# Fitting a nanobody to the helical face of Alba

A methionine juts from a helix of the DNA/RNA-binding protein Alba, and a nanobody gathers several hydrophobic side chains around it. Alba is our target, and that 126-residue nanobody is our binder. Every structure and binding effect we discuss is computed, not measured in a laboratory.

Here is the target: MSESSEAVILVGRKPTMNYVLATTMPLTEGKKVVLKARGRAISKAVDVAQVVTRRFIKEADIESINIGTEEGRVGQDGRPRSVSTIEITIAPKKGSKKK

Here is the starting binder: EVQLVESGGGLVQPGGSLRLSCAASGRISDFNLMAWYRQAPGKGRELVAGIPQDGLIFYADSVKGRFTISRDNAKNTLYLQMNSLRPEDTAVYYCVAFRARDDDDSDEFGITGEYWGQGTLVTVSS

In silico complex, binder last:
Amino acid sequence: MSESSEAVILVGRKPTMNYVLATTMPLTEGKKVVLKARGRAISKAVDVAQVVTRRFIKEADIESINIGTEEGRVGQDGRPRSVSTIEITIAPKKGSKKK
Amino acid sequence: EVQLVESGGGLVQPGGSLRLSCAASGRISDFNLMAWYRQAPGKGRELVAGIPQDGLIFYADSVKGRFTISRDNAKNTLYLQMNSLRPEDTAVYYCVAFRARDDDDSDEFGITGEYWGQGTLVTVSS
Repeated sequence: MSESSEAVILVGRKPTMNYVLATTMPLTEGKKVVLKARGRAISKAVDVAQVVTRRFIKEADIESINIGTEEGRVGQDGRPRSVSTIEITIAPKKGSKKK
Repeated sequence: EVQLVESGGGLVQPGGSLRLSCAASGRISDFNLMAWYRQAPGKGRELVAGIPQDGLIFYADSVKGRFTISRDNAKNTLYLQMNSLRPEDTAVYYCVAFRARDDDDSDEFGITGEYWGQGTLVTVSS
């Protein structure tokens, strides 16, 4: 695996289309993309994955989806925080040629 | 119905510059994203640069520092300034625009319009 064969995109508060653009570019270059999102951004990450694979690079495919929980650092208030997470891996091209 | 018409392509020497224009028949401020794609001979289309309605402009790594995307809402025109051109930049360049349901804070998001120009050829050759 050569250097940086995958790109990681942290989905946050920017507009959905911004992340769609950011996701499409690495895929066009043959790199996998991992969309990572926490809490309320999870729905947006799903929207991004769907728009990218249905509209922007149709030969790409969703390879895996992992959900989890992230324990937050203990902050200035002394309380740990937990938040739901998702990681969506998109492959730029599946070897889907079947015989 | 939205029409996009590209212009400014042509033959240029390596190291040269071209400025592509994309004239739109509708208000470009209504699109959630406008972008330039290119397609080199024998290759698939690739995203070159994108300018969202809000948020950050994106460039492909291969053009970063050499190409600049911009738009003029008053003239309904999208631009691509291409500097330091290389033979590998040879391609048909397409202007594209996407309209999406903006659905403020609800769960709904979707592409409601996708419009492509006819393309303008850029050839970079000695």

We number each chain sequentially, without an antibody numbering scheme. The methionine is Alba's M17, surrounded by the binder's L33, F98, F109 and I111. Nearby, binder residues L47 and F58 cover Alba's L21 and M25, and the binder's E114 forms a salt bridge with Alba's R55. Each design is made from, and compared with, the best so far, which we call the baseline.

## F98T

If F98T is applied to the binder, predicted binding goes down. In the baseline, this CDR3 phenylalanine rests against Alba's M17 and F56. The variant cannot be placed reliably, but threonine is shorter and more polar, so it plausibly leaves that hydrophobic pair less well covered. We keep F98.

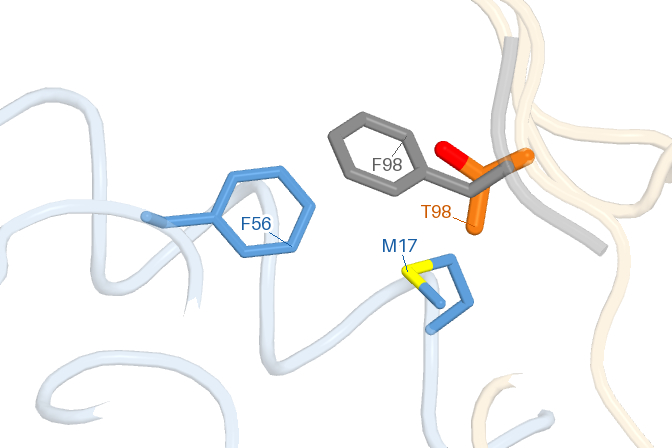
F98T beside Alba's M17 and F56, with the old side chain in gray, the new one in orange and target residues in blue. Here and below, any dashes link polar atoms that lie close in one sampled model; some don't hold up in repeat predictions, and the text doesn't count them.

## G50A

With G50A, the modelled interface is likely about as good as the baseline's. This CDR2 glycine only grazes Alba's L21 and M25. Where the alanine settles is uncertain, though one extra methyl group seems to be tolerated. With nothing gained, glycine stays.

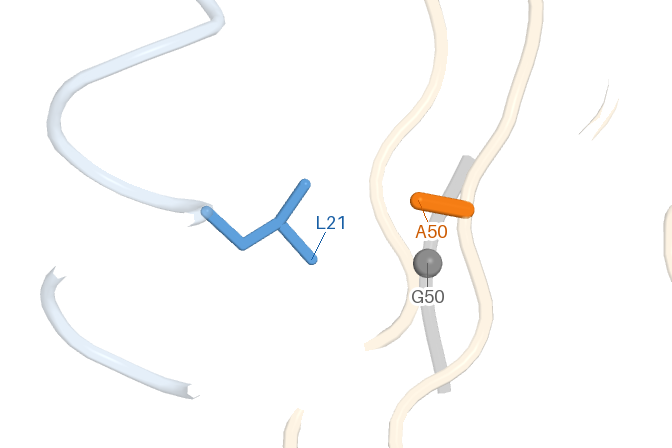
G50A next to Alba's L21.

## P52H

The P52H variant's predicted affinity probably sinks below the baseline's. The proline, also in CDR2, lies against Alba's N18. We have no dependable structure for the variant. Histidine may be too bulky here, or the loop may miss proline's restraint on its backbone. We keep P52.

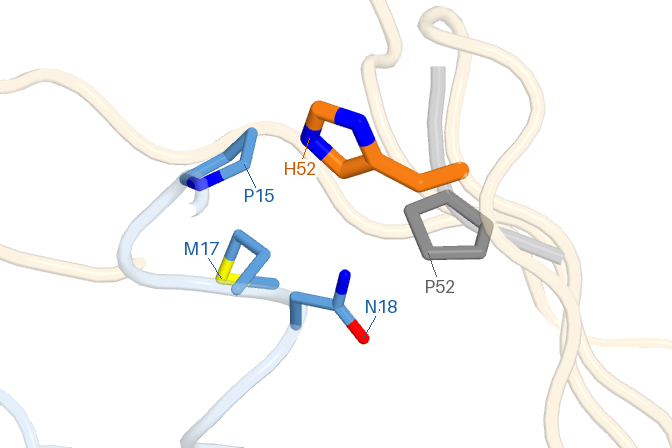
P52H laid onto the earlier design's pose, near Alba's P15, M17 and N18.

## L56R/F98I

Following L56R/F98I, the complex is predicted to be about equally stable. L56 in CDR2 brushes Alba's K14 and N18, whereas arginine finds no lasting partner. Isoleucine at 98 only skims the target's M17 and F56.

Elsewhere, the binder's L47 loses its packing on Alba's L21 and M25, and P52 loses Alba's N18, while the binder's D102 gains a hydrogen bond to the backbone of Alba's T16. So much lost packing does not readily explain a level result. Neither swap is kept.

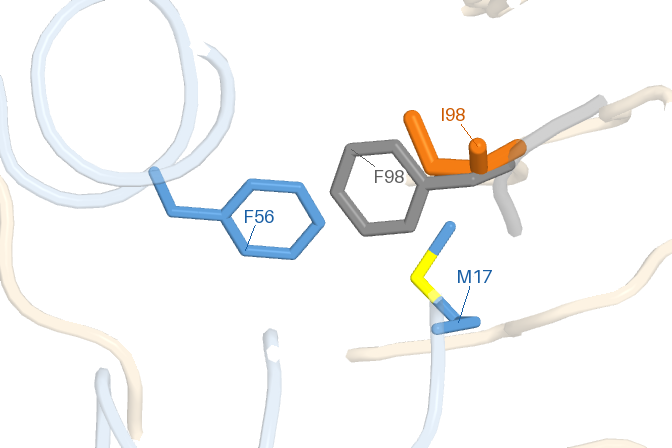
The F98I swap beside Alba's M17 and F56.

## F98N/F109H

The F98N/F109H variant may well bind less tightly than the baseline, according to the prediction. Both CDR3 phenylalanines press on Alba's M17, with F98 also reaching the target's F56, and F109 its T16, D47 and V51. The new contacts are unresolved. Polar replacements probably suit this largely hydrophobic patch poorly, but we cannot divide the cost between them. Both phenylalanines stay.

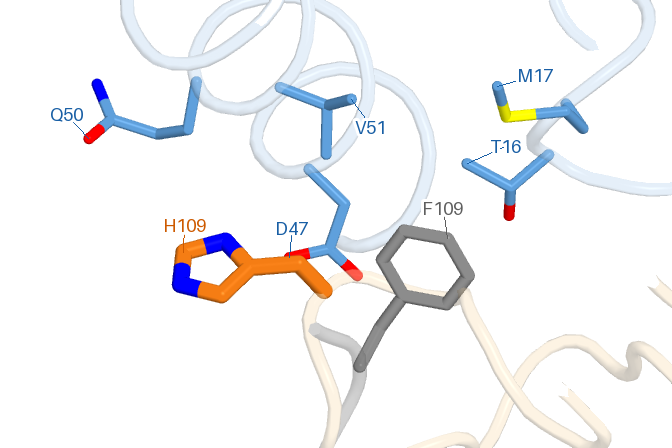
F109H among Alba's T16, M17, D47, Q50 and V51.

## G50T

If we apply G50T, binding is expected to fall. We are back at the glycine near Alba's L21 and M25, without a trustworthy placement for the variant. Since alanine is tolerated, we might infer room for a methyl group but a poor fit for a branched, polar side chain. The baseline stands.

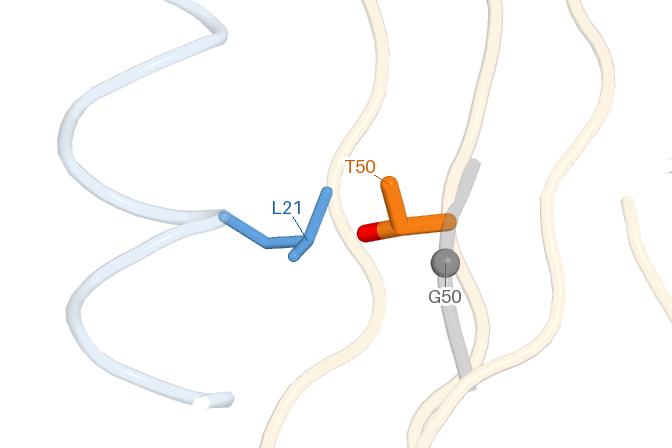
G50T next to Alba's L21.

## G50H/D54S

For G50H/D54S, the computed interface is likely worse than the baseline's. Both original CDR2 residues make only light contact, G50 with Alba's L21 and M25, and D54 with its P15 and N18. Crowding by histidine would fit what we have seen at position 50, but the geometry is uncertain and serine may contribute. We take neither swap.

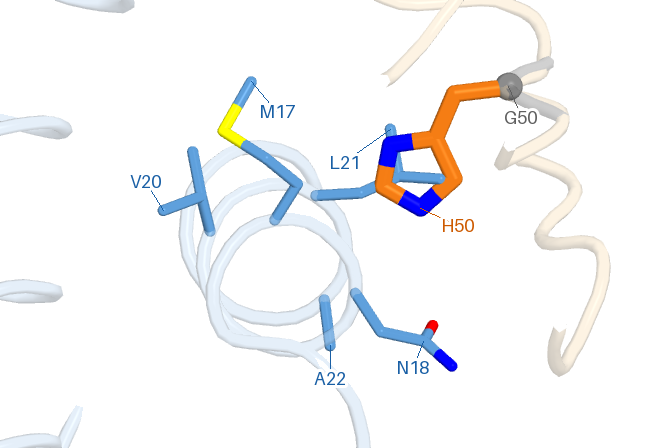
G50H laid onto the earlier design's pose, with Alba's M17, N18, V20, L21 and A22.

## G55K

The G55K variant's predicted affinity probably stays level with the baseline's. This CDR2 glycine just reaches Alba's N18. We cannot say where the lysine lies, although a flexible side chain pointing into solvent would explain the indifference. We carry on with glycine.

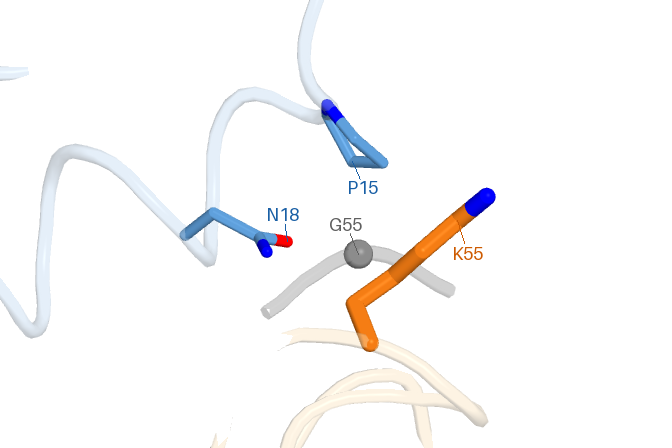
G55K near Alba's P15 and N18.

## L56D

Following L56D, the modelled complex is more stable. Where leucine merely brushes Alba's K14 and N18, aspartate forms a salt bridge with K14 and a backbone hydrogen bond to N18. A negative charge beside that lysine is the likely reason.

The effects also spread. The binder's N32 now packs against Alba's M17, and its D102 makes hydrogen bonds to both the backbone and side chain of Alba's T16. L56D joins the baseline.

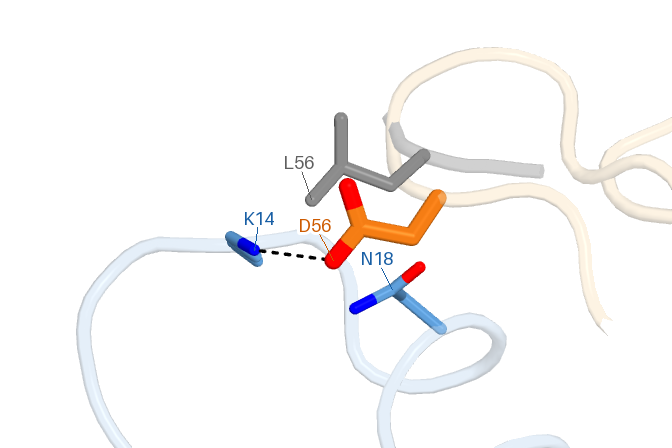
L56D with Alba's K14 and N18.

## F98L/F109M

The F98L/F109M variant is predicted to bind far less tightly than this new baseline. It gives up two rings, one against Alba's M17 and F56, the other against its T16, M17, D47 and V51. No reliable arrangement emerges for the replacements. Both are hydrophobic, which suggests that shape and size matter too, at one position or both. We discard the pair.

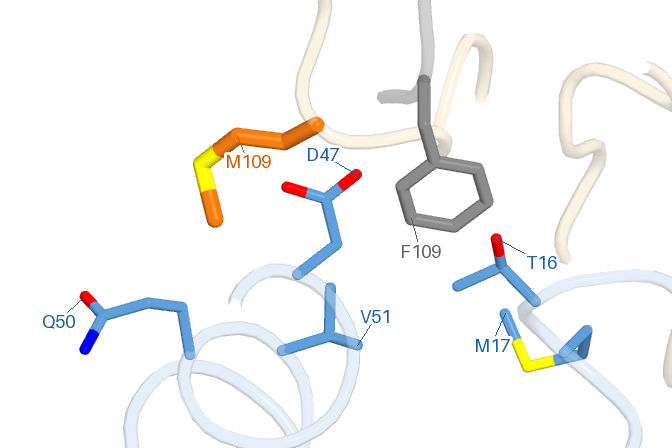
F109M among Alba's T16, M17, D47, Q50 and V51.

## N32M/E114D

If N32M/E114D is applied, computed binding goes down. In the baseline, N32 in CDR1 leans on Alba's M17, and E114 in CDR3 pairs with its R55. Aspartate keeps the charge but is one carbon shorter, so it may struggle to reach, while methionine may not fit the asparagine's space. Without a settled structure, both ideas remain guesses. The baseline is unchanged.

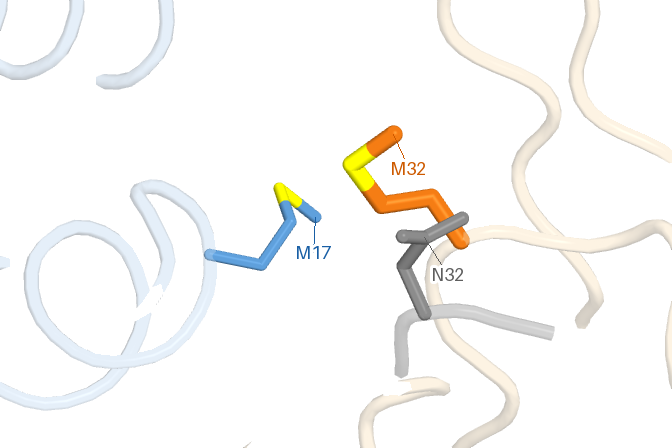
N32M beside Alba's M17.

## F58Y/D107G

With F58Y/D107G, the predicted interface is likely far better than the baseline's. Tyrosine at 58, in CDR2, covers the same target residues as phenylalanine: L21, A22 and M25. In CDR3, D107 has no consistent contact, while glycine lightly touches Alba's S43 and D47.

These small changes hardly explain so large a gain. Perhaps removing a negative charge near Alba's D47 relieves repulsion, or glycine lets the loop settle. Neither swap is tested alone, and both go forward.

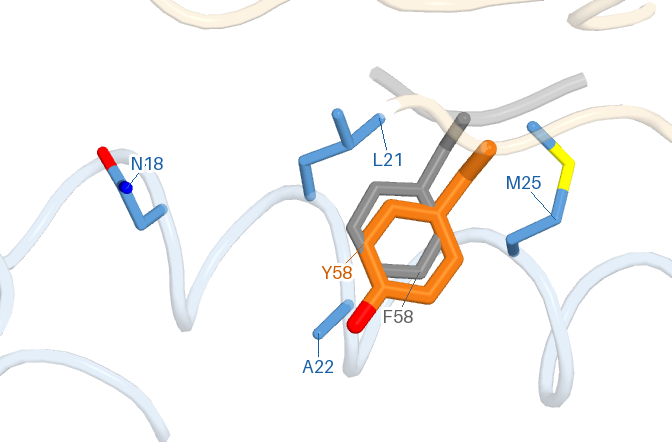
F58Y against Alba's N18, L21, A22 and M25.

## L33G/G107S

The L33G/G107S variant's computed affinity probably sinks far below the baseline's. L33 in CDR1 spans Alba's M17, L21 and F56, and glycine retains only a faint touch on M17. Serine at 107 keeps the light contacts with the target's S43 and D47.

The binder's I111 also loses Alba's M17 and gains its V51, while binder residues P52 and A60 pick up the target's L21 and E29, respectively. A hollow left by the leucine is the likeliest cause, though serine may share the blame. We keep neither swap.

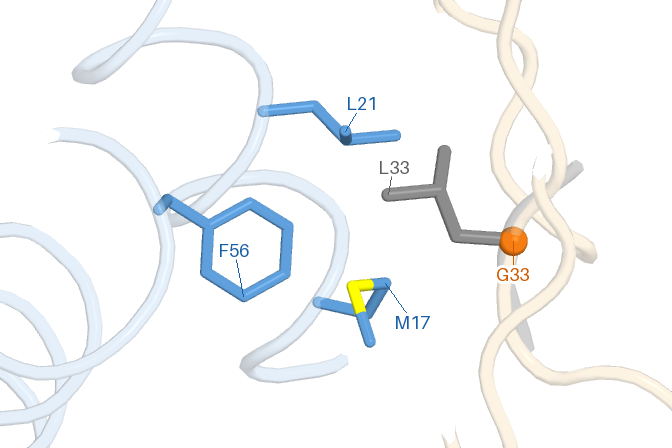
L33G facing Alba's M17, L21 and F56.

## L33H/I111Q

Following L33H/I111Q, the complex is expected to be far less stable. L33 and the CDR3 residue I111 both lie on Alba's M17 and F56, with leucine also reaching the target's L21 and isoleucine its R55. The variant's placement is unclear, but burying polar groups on this patch would probably cost hydrogen bonds to water with little in return. The baseline holds.

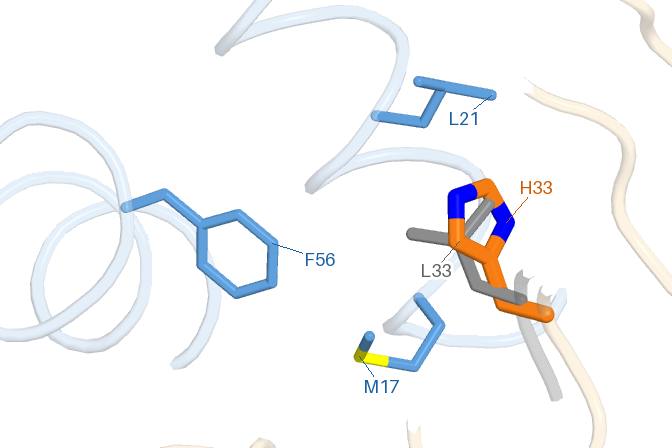
L33H laid onto the earlier design's pose, with Alba's M17, L21 and F56.

## Y58N/F98Y

The Y58N/F98Y variant may well bind more tightly than the baseline, by prediction. Asparagine at 58 holds on to Alba's L21 but gives up A22 and M25. Tyrosine at 98 preserves the ring's packing against the target's M17 and F56.

Meanwhile, the binder's P52 gains Alba's L21, and its D54 loses a backbone hydrogen bond to Alba's N18. These contacts do not clearly account for the gain or tell us which swap supplies it. Both enter the baseline.

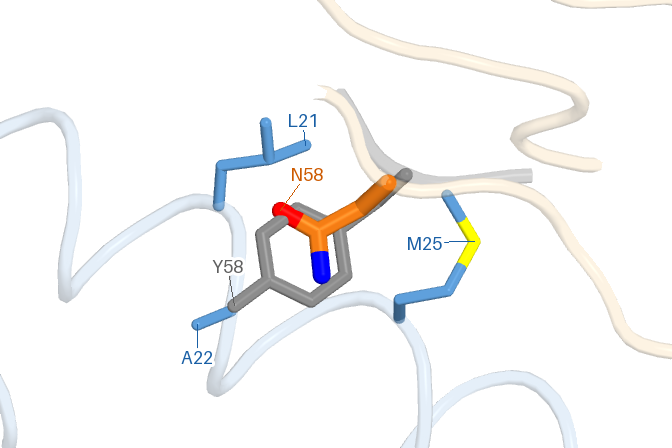
Y58N near Alba's L21, A22 and M25.

## N58F/I111Q

If we apply N58F/I111Q, predicted binding drops sharply. In the baseline, N58 rests on Alba's L21, and I111 on its M17, R55 and F56. The new contacts cannot be assigned. Phenylalanine has already served at 58, while I111Q appears in another large loss, so suspicion falls on glutamine, although it is never tested alone. Neither swap is kept.

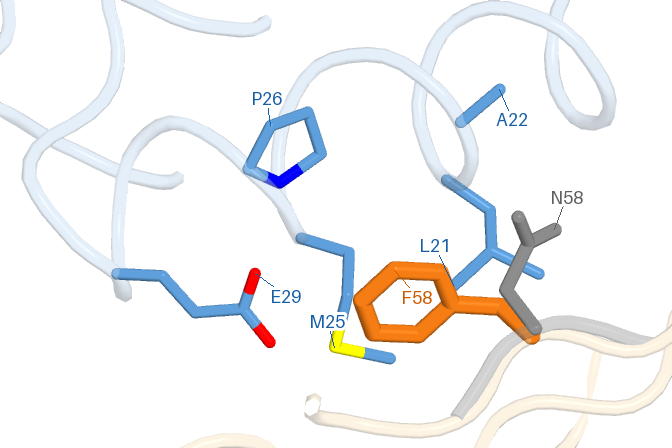
N58F laid onto the earlier design's pose, near Alba's L21, A22, M25, P26 and E29.

## N58H

For N58H, the modelled interface is likely on a par with the baseline's. Histidine reaches Alba's A22 and M25 as well as L21, and the binder's D54 regains its backbone hydrogen bond to Alba's N18. More contact, then, need not mean better predicted binding. Asparagine stays.

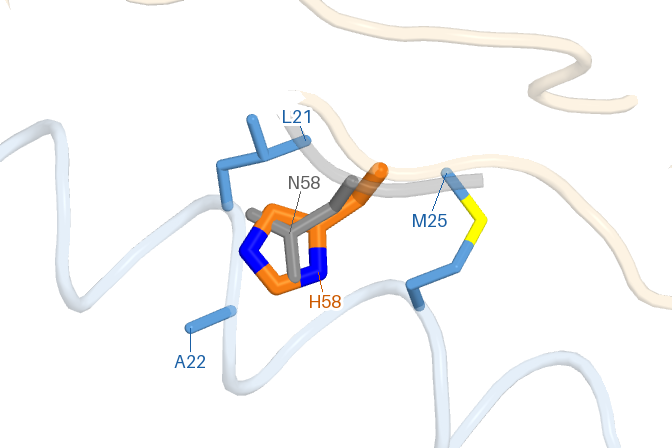
N58H against Alba's L21, A22 and M25.

## L56D/F58N/F98Y/D107G

The best design overall carries L56D/F58N/F98Y/D107G relative to the start. It is predicted to bind far better than the starting nanobody, and its interface is modelled with confidence.

Here is its sequence: EVQLVESGGGLVQPGGSLRLSCAASGRISDFNLMAWYRQAPGKGRELVAGIPQDGDINYADSVKGRFTISRDNAKNTLYLQMNSLRPEDTAVYYCVAYRARDDDDSGEFGITGEYWGQGTLVTVSS

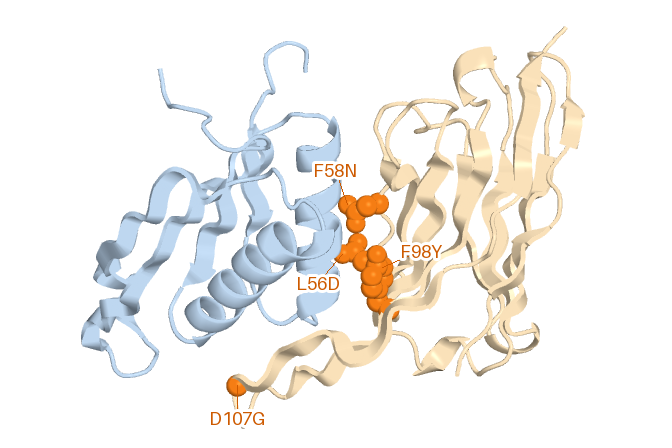
The whole final complex, with Alba in pale blue, the binder in pale orange and side chains that differ from the start as orange spheres.

## What Alba wants from a binder

The predictions favor a hydrophobic collar around Alba's M17, extending to its L21, V51 and F56. On the binder, that means leucine at 33, isoleucine at 111, phenylalanine at 109 and preferably an aromatic ring at 98, although isoleucine there holds level alongside L56R. Much of this evidence comes from paired swaps.

Around that core, they favor matched polar partners, most clearly aspartate at 56 opposite Alba's K14. The final model also pairs the binder's E114 with Alba's R55, D61 with its K31, D54 with its N18 and D102 with its T16. Position 50 does best small, and 52 prefers proline to histidine. Position 58 accepts several side chains that reach Alba's L21, and glycine at 107 belongs to a strongly favored pair of swaps.

What the predictions discourage is stripping bulk from the collar, making it polar, replacing the rings at 98 and 109 together with aliphatic chains, or crowding position 50.